The target is a TED_complement domain-containing protein from Platyhelminthes, possibly a single domain of it: MGALSNLLYAMGNLEFSDSQRQASLALEYLCRTYPLVDEVVSESMGPVLHEEFIKNPDSHYLQMTPLQADILVSNKVNYTGGGWFTCFHQ

The starting design is a 91-residue minibinder: SKYIKLEIEIIKIQIKVYIMGVKELSPDDDPERKKRFLENNKNILNDYIAFIDFVIKKGKFVKLAKKVKKELKKLLKKVKKELKKVEKELQ

In silico complex, binder last:
């Protein structure tokens, strides 16, 4: 599993809102800095959540629904895009 | 292999996230919740160290990887120390 998947999980972990905040801020920075990261994150969370996240990275998680959280916590199992699942294997 | 350097950079950012998360645990938090959080962090940090060791063994980005490993080990030591405190509280 990759570090990006772990950040997405942390953002969706409704149990620890301070951790959600830090993950959101880190992911927003990564998305703005690395277009490849933004592409993967956008595909993972869908356009509605992605827009809310980018627009209000410091607050969107406060109103995150259980469905949105589940999308984030389950992201790492379903991706076959190569780099995130195969970084240890090439 | 283009993802190796990016993965290292993401790990660097996540080290900062975990440090903040550990510091922001409330004294009034349920010890069982604290334990679950700390155990998850420990497992993730061990996985990152294993990935970084793999990167060093392949000879790619060795200087960067060694620097990140040092930070990961430092954080892992802190997480283990906090986990011992929480486990004692649960006795």
């Amino acid at each position: 599993m990759g570090a990006l998947s772990n950040l997405l999980y942390a953002m969706g972990n409704l149990e620890f809102s301070d951790s959600q905040r830090q993950a959101s801020l880190a992911l927003e920075y990564l998305c703005r800095t690395y277009p490849l990261v933004d592409e993967v994150v956008s595909e993972s969370m869908g356009p509605v959540l992605h827009e809310e996240f980018i627009k209000n990275p410091d607050s969107h998680y406060l109103q995150m629904t259980p469905l949105q959280a589940d999308i984030l916590v389950s992201n790492k199992v379903n991706y076959t895009g190569g780099g995130w699942f195969t970084c240890f294997h090439q | 292999s283009k993802y190796i350097k990016l993965e290292i950079e993401i790990i660097k950012i996540q080290i900062k996230v975990y440090i903040m998360g550990v510091k922001e645990l409330s004294p009034d938090d349920d010890p069982e919740r604290k334990k679950r959080f700390l155990e998850n962090n420990k497992n993730i940090l061990n996985d990152y160290i294993a990935f970084i060791d793999f990167v060093i063994k392949k000879g790619k980005f060795v200087k960067l990887a060694k620097k990140v490993k040092k930070e990961l080990k430092k954080l892992l030591k802190k997480v283990k120390k906090e986990l011992k405190k929480v486990e004692k509280e649960l006795q």

The binder meets the site with two helices. On helix 1, Y3, L6, I10 and I13 cover a largely hydrophobic patch that includes target A3, L4, A26, L30, Y34, L36 and V37. Farther along, V17, M20 and E24 face the more polar stretch from target D18 to A23. Helix 2 brings R33, R36 and F37 to the target loop carrying E15 and F16, and I44 and Y48 to target N6. Everything said here about structures and binding comes from computational prediction, not measurement.

The first mutant, I10F, is expected to reduce affinity sharply. Binder I10 nestles among target A3, L4 and L30, whereas the mutant cannot be placed with confidence. An aromatic ring may be too bulky for that space.

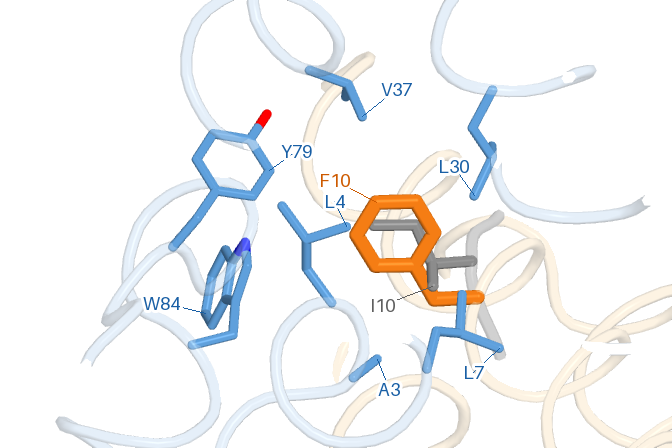
I10F near target A3, L4 and L30, with the old side chain gray, the new one orange and target residues blue. Only one of the repeated predictions is pictured each time, with dashes for its possible hydrogen bonds; the text goes by what most predictions agree on, which may be fewer bonds.

With E24R, F37L and Y48I, computed binding goes far down. No reliable pose emerges. The mutations reverse the charge beside target D18, remove a ring from target F16 and give up a hydrogen bond to target N6, and any of these could matter.

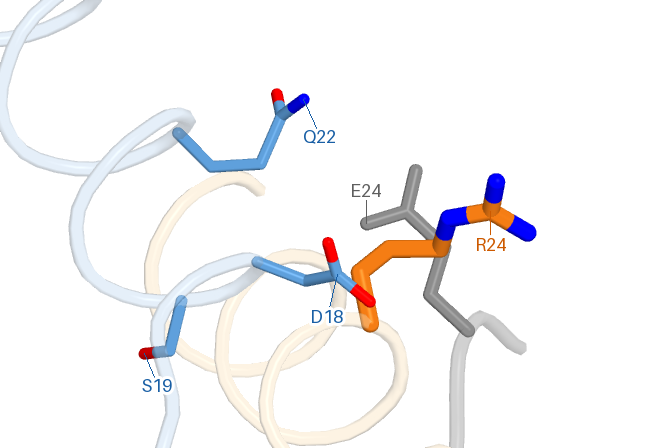
E24R near target D18, S19 and Q22, with the mutant laid onto the earlier pose.

I11V is expected to reduce affinity. Binder I11 only grazes target A3, yet removing one carbon leaves the pose uncertain. The contacts do not explain this.

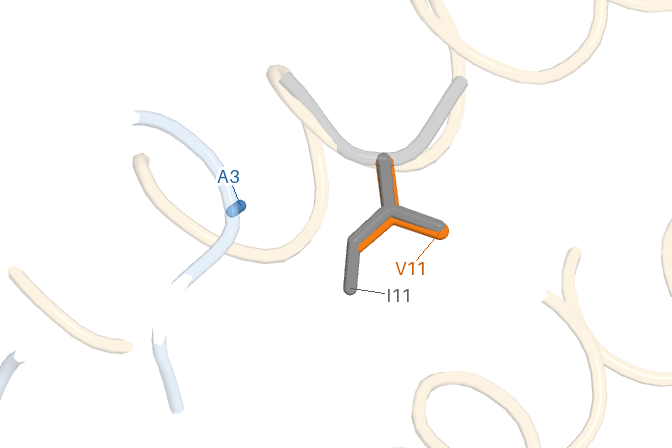
I11V beside target A3.

Combining Y3H, L6V, L25D and R33Y sends computed binding steeply down. The mutant has no dependable placement. Smaller side chains at binder positions 3 and 6 may cover target L36, Y34 and V37 less well, while D25 puts a charge near target F16 and Y33 replaces an arginine bonded to the backbone of target E15.

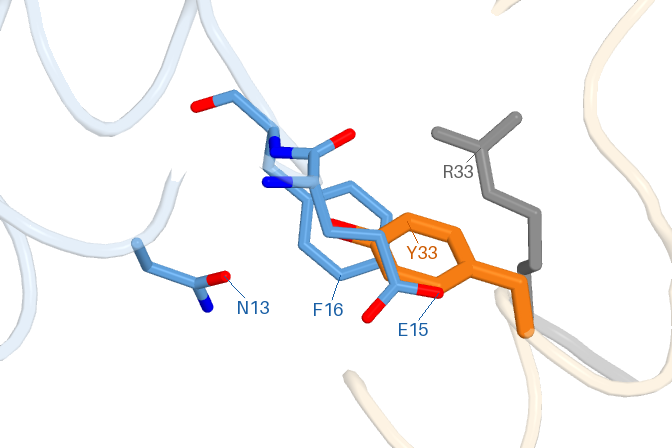
R33Y near target N13, E15 and F16, with the mutant overlaid on the earlier pose.

M20A, R33H and F37E together are expected to enhance affinity. A20 rests against target D18 and S19, where methionine lay on Q22, and the backbone of binder V17 gains a hydrogen bond to target S19. H33 hydrogen-bonds to target E15, while E37 keeps the contact with target F16 despite the like charge of E15. Binder Y3 and E7 also reach target T80 and Y79, respectively, though binder R36 loses its salt bridge to E15. The small alanine may let the helix sit closer, but no mutation is tested alone. All three carry forward into the best design so far.

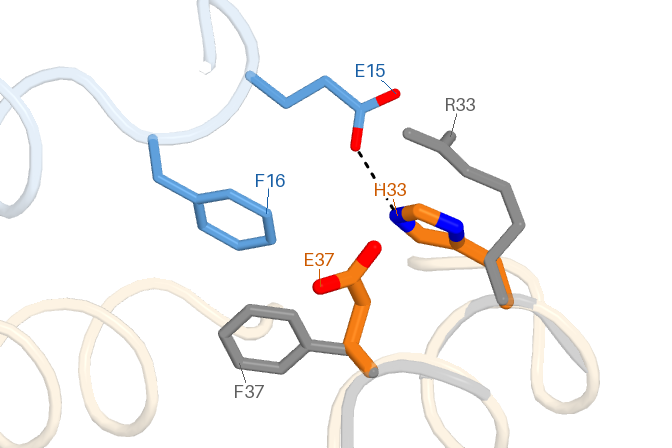
R33H and F37E beside target E15 and F16, with the old binder laid onto the new pose.

For V17G, E24R, D47E and F54W, computed binding goes down. The pose shifts, glycine gives up valine's packing on target Q22 and A23, and W54 leaves target F88. Binder E24 had been hydrogen-bonding to the backbone of target S17, D18 and S19, while R24 instead approaches the positive target R21. A carboxylate can accept bonds from backbone NH groups, which may explain why glutamate suits this spot despite the acidic D18.

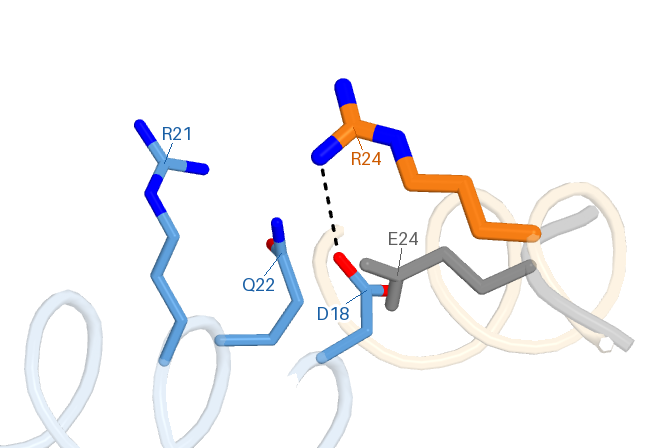
E24R near target D18, R21 and Q22, with the old binder overlaid on the new pose.

The mutant carrying Q14I, A20N, F51W and F54W is expected to reduce affinity. Both tryptophans keep their aromatic partners, target W84 and F88. However, I14 lacks glutamine's hydrogen bond to the backbone of target A3, N20 leaves target D18 and S19, and binder V17 loses its bond to S19. Asparagine may be too large for the close fit alanine allows.

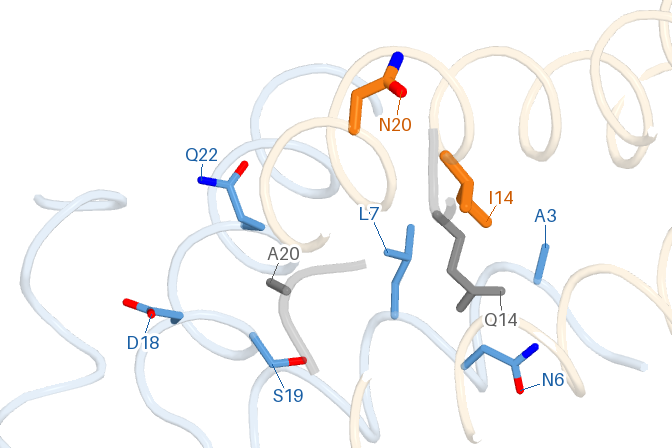
Q14I and A20N with target A3, L7, D18 and S19.

Y3F, I10L, E24R and E37R bring computed binding down a long way. The pose is unresolved, but F3 lacks the hydroxyl that could bond to target T80, and L10 reshapes the side chain against target L4 and L30. The arginines might seem to complement target D18 and E15, yet R24 gives up the carboxylate that meets the target backbone.

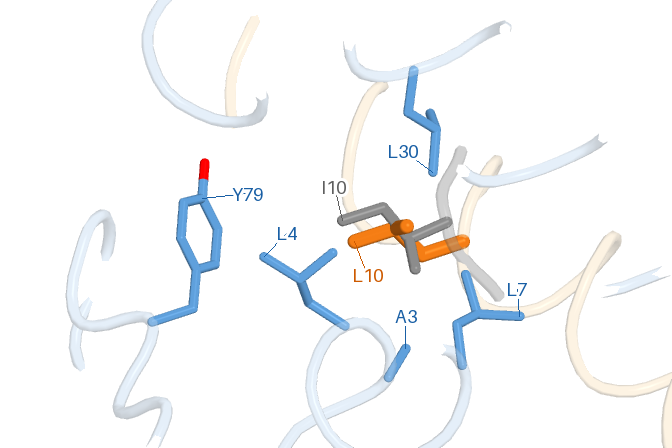
I10L among target A3, L4, L7 and L30.

A large reduction in affinity is expected from Y3E, K16G and V17S. No trustworthy complex forms in the model. Hydrophobic cover is removed from target L36 at one end and A23 at the other, and glycine may also destabilize helix 1.

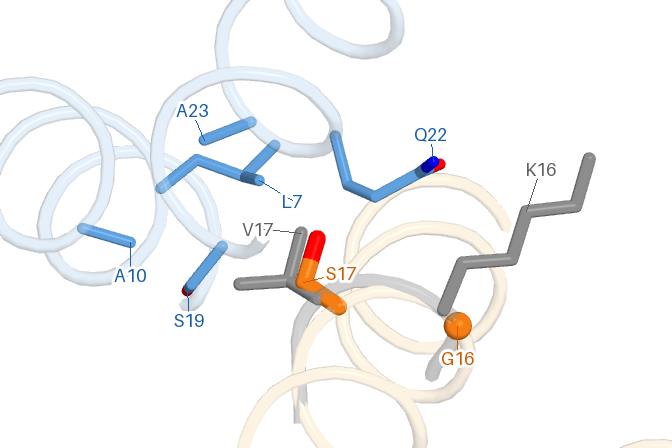
V17S and K16G near target S19, Q22 and A23, with the mutant laid onto the earlier pose.

Computed binding also goes sharply down with E9R, K16Y, V17A and F54Y. The placement is again uncertain. Binder E9 and K16 made only glancing contacts, whereas V17 and F54 lay against target A23 and F88. Alanine, like glycine and serine, may leave valine's space underfilled.

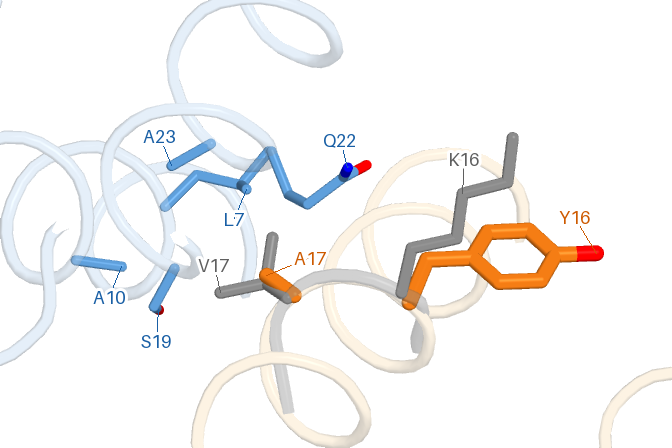
V17A and K16Y near target S19, Q22 and A23, with the mutant overlaid on the earlier pose.

Y18F, D47S and F51I are expected to reduce affinity. Binder positions 18 and 47 had little or no contact to lose, but I51 no longer reaches target W84, and binder E7 loses its hydrogen bonds to target A3 and Y79. The ring at position 51 may help seat this end of the binder.

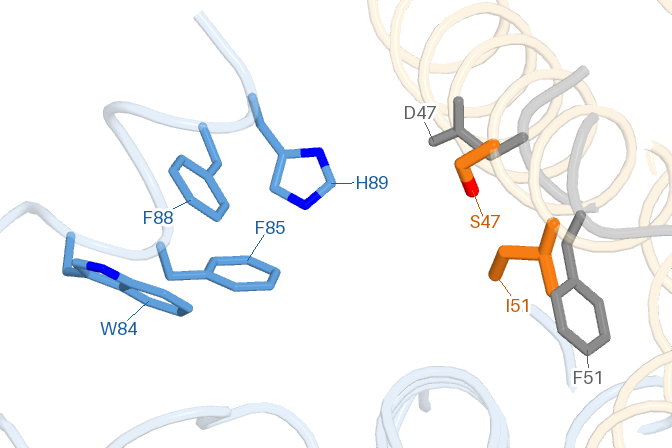
F51I and D47S near target W84, F85 and F88.

With V55A alone, computed binding goes up substantially. Neither valine nor alanine steadily touches the target, and the added contact between binder K16 and target Q22 hardly explains the gain. Alanine favors helices more than valine does, so the benefit may arise within the binder. V55A joins the best design so far.

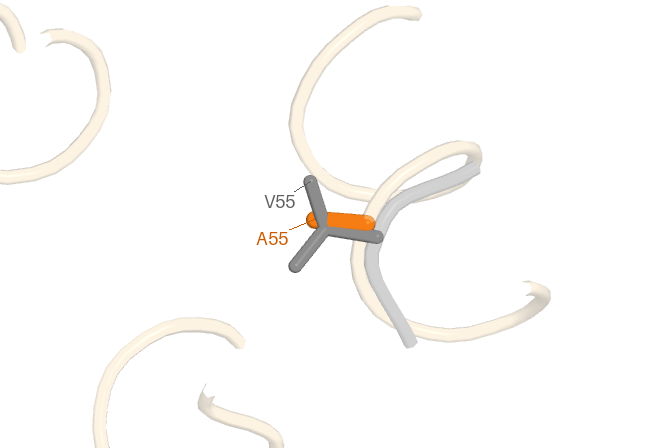
V55A, with no target residue close enough to be drawn.

E7G, I13L, Q14L and K16N are expected to reduce affinity greatly. L13 still covers target A26, Y29 and L30, L14 lies on target A3, N6 and L7, and N16 stays on target Q22. However, the hydrogen bonds from binder positions 7 and 14 to the backbone of target A3 both vanish, and binder E37 leaves target F16. Glycine at 7 may cost both an anchor and helix stability.

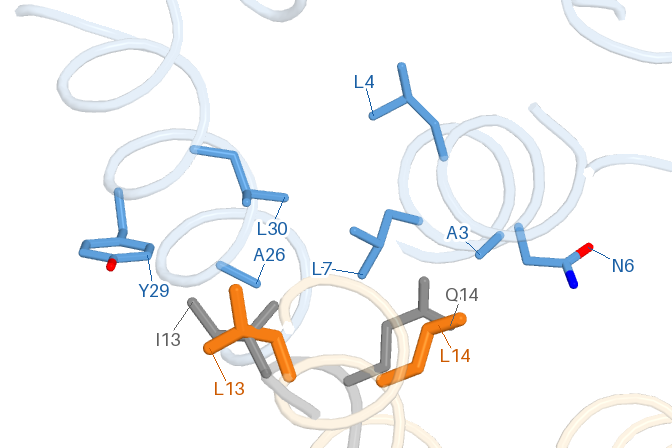
Q14L and I13L with target A3, L7, A26, Y29 and L30.

Under I13F, V17D, G21S and E24N, computed binding goes far down. The model settles on no firm pose. D17 would put a charge where valine meets target A23, N24 may fall short of the backbone of target S17 to S19, and F13 could crowd target A26.

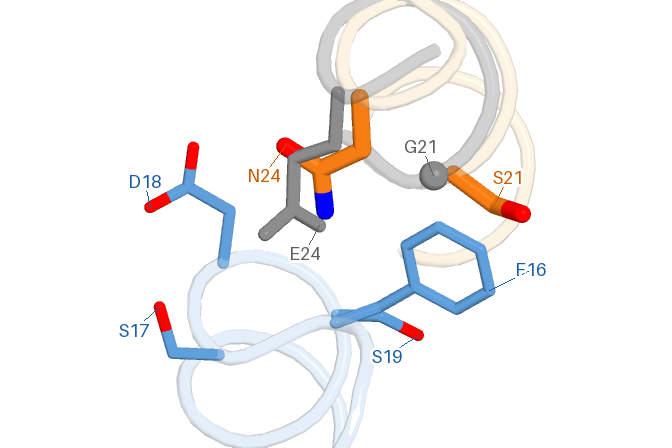
E24N and G21S beside target F16, S17, D18 and S19.

I10T, K16S and A20L are expected to reduce affinity markedly. T10 keeps target A3 and L4 but loses L30, S16 leaves target Q22, and L20 makes no steady contact. As in the mutant containing A20N, binder V17 loses both target A23 and its bond to S19, again suggesting that position 20 works best small.

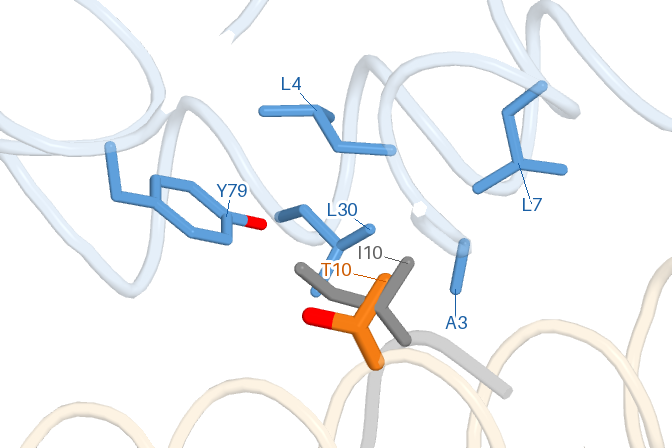
I10T near target A3, L4 and L30.

L6R, I13Y and I44L drive computed binding steeply down. The pose is unreliable. Arginine brings a charge to leucine's hydrophobic seat on target Y34 and V37, and tyrosine may be too large beside target A26. Binder I44 only brushed target N6.

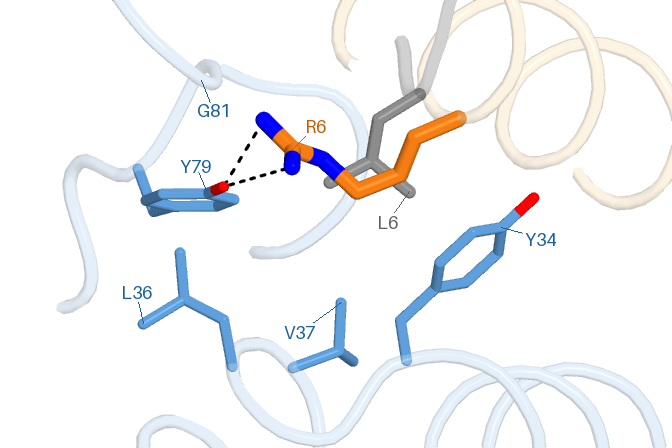
L6R near target Y34, L36 and V37.

L6F, E24K and E37Q are likewise expected to reduce affinity heavily. No convincing placement appears. F6 is hydrophobic but may fit target Y34 and V37 poorly, and K24 cannot accept backbone hydrogen bonds. Any benefit from removing the negative charge near target E15 is not apparent.

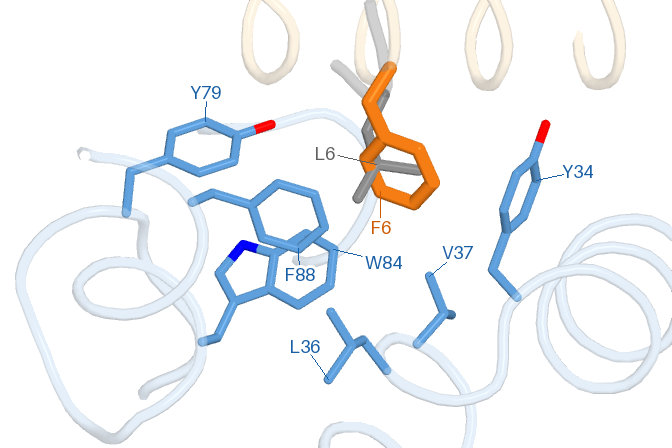
L6F among target Y34, L36, V37 and W84.

With I13A, Q14M, G21L and K58E, computed binding goes up. L21 packs against target F16, which glycine only skimmed, and M14 lies along target N6 and L7 without glutamine's hydrogen bond. A13 gives up most of isoleucine's contacts, and position 58 has no steady contact before or after. New hydrophobic packing may outweigh the losses, though the mutations cannot be credited separately. All four are kept.

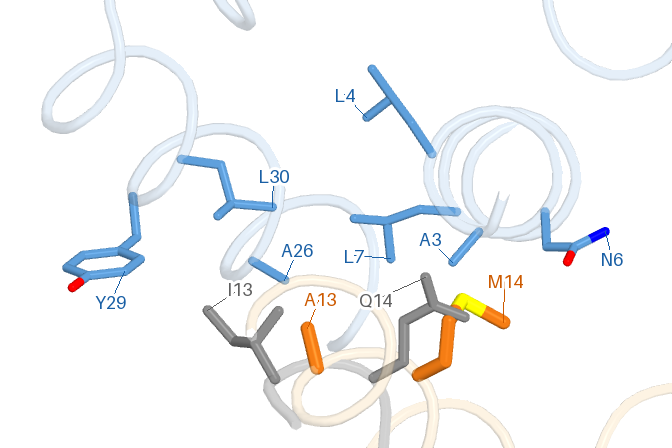
Q14M and I13A with target N6, L7, A26 and L30.

This mutant is the best design overall, with a confidently modelled interface and predicted binding far above the start. It carries I13A, Q14M, M20A, G21L, R33H, F37E, V55A and K58E: SKYIKLEIEIIKAMIKVYIALVKELSPDDDPEHKKRELENNKNILNDYIAFIDFAIKEGKFVKLAKKVKKELKKLLKKVKKELKKVEKELQ

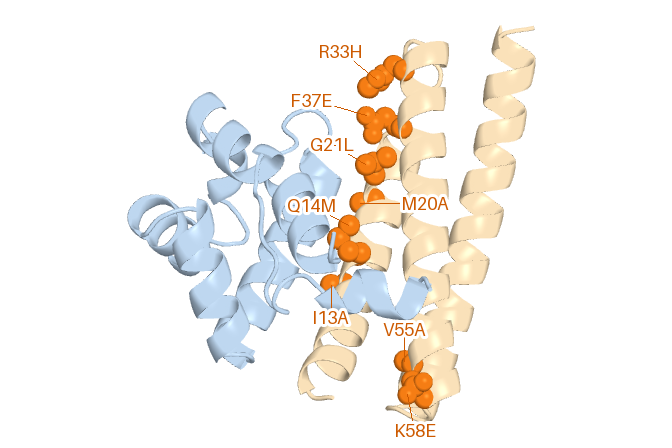
The final complex, with the target pale blue, the binder pale orange and side chains that differ from the start as orange spheres.

The predictions favor a closely fitted helix 1, though most positions were changed only in combination. On the hydrophobic patch, they favor binder Y3 on target L36 and Y79, L6 on target Y34 and V37, and I10 on target A3, L4 and L30, with binder E7 hydrogen-bonding to target A3 and Y79. Farther along, they favor methionine at 14 on target L7, valine at 17 on target A23, a small residue at 20, leucine at 21 on target F16, and glutamate at 24 against the backbone of target S17 to S19. On helix 2, they favor H33 and E37 at the target's E15 and F16, Y48 bonded to target N6, phenylalanines at 51 and 54 on target W84 and F88, and alanine at 55, away from the interface.

They disfavor aromatic rings at binder positions 6, 10 and 13, smaller or charged residues at 17, larger ones at 20, and a positive charge at 24, however inviting the nearby target D18 looks.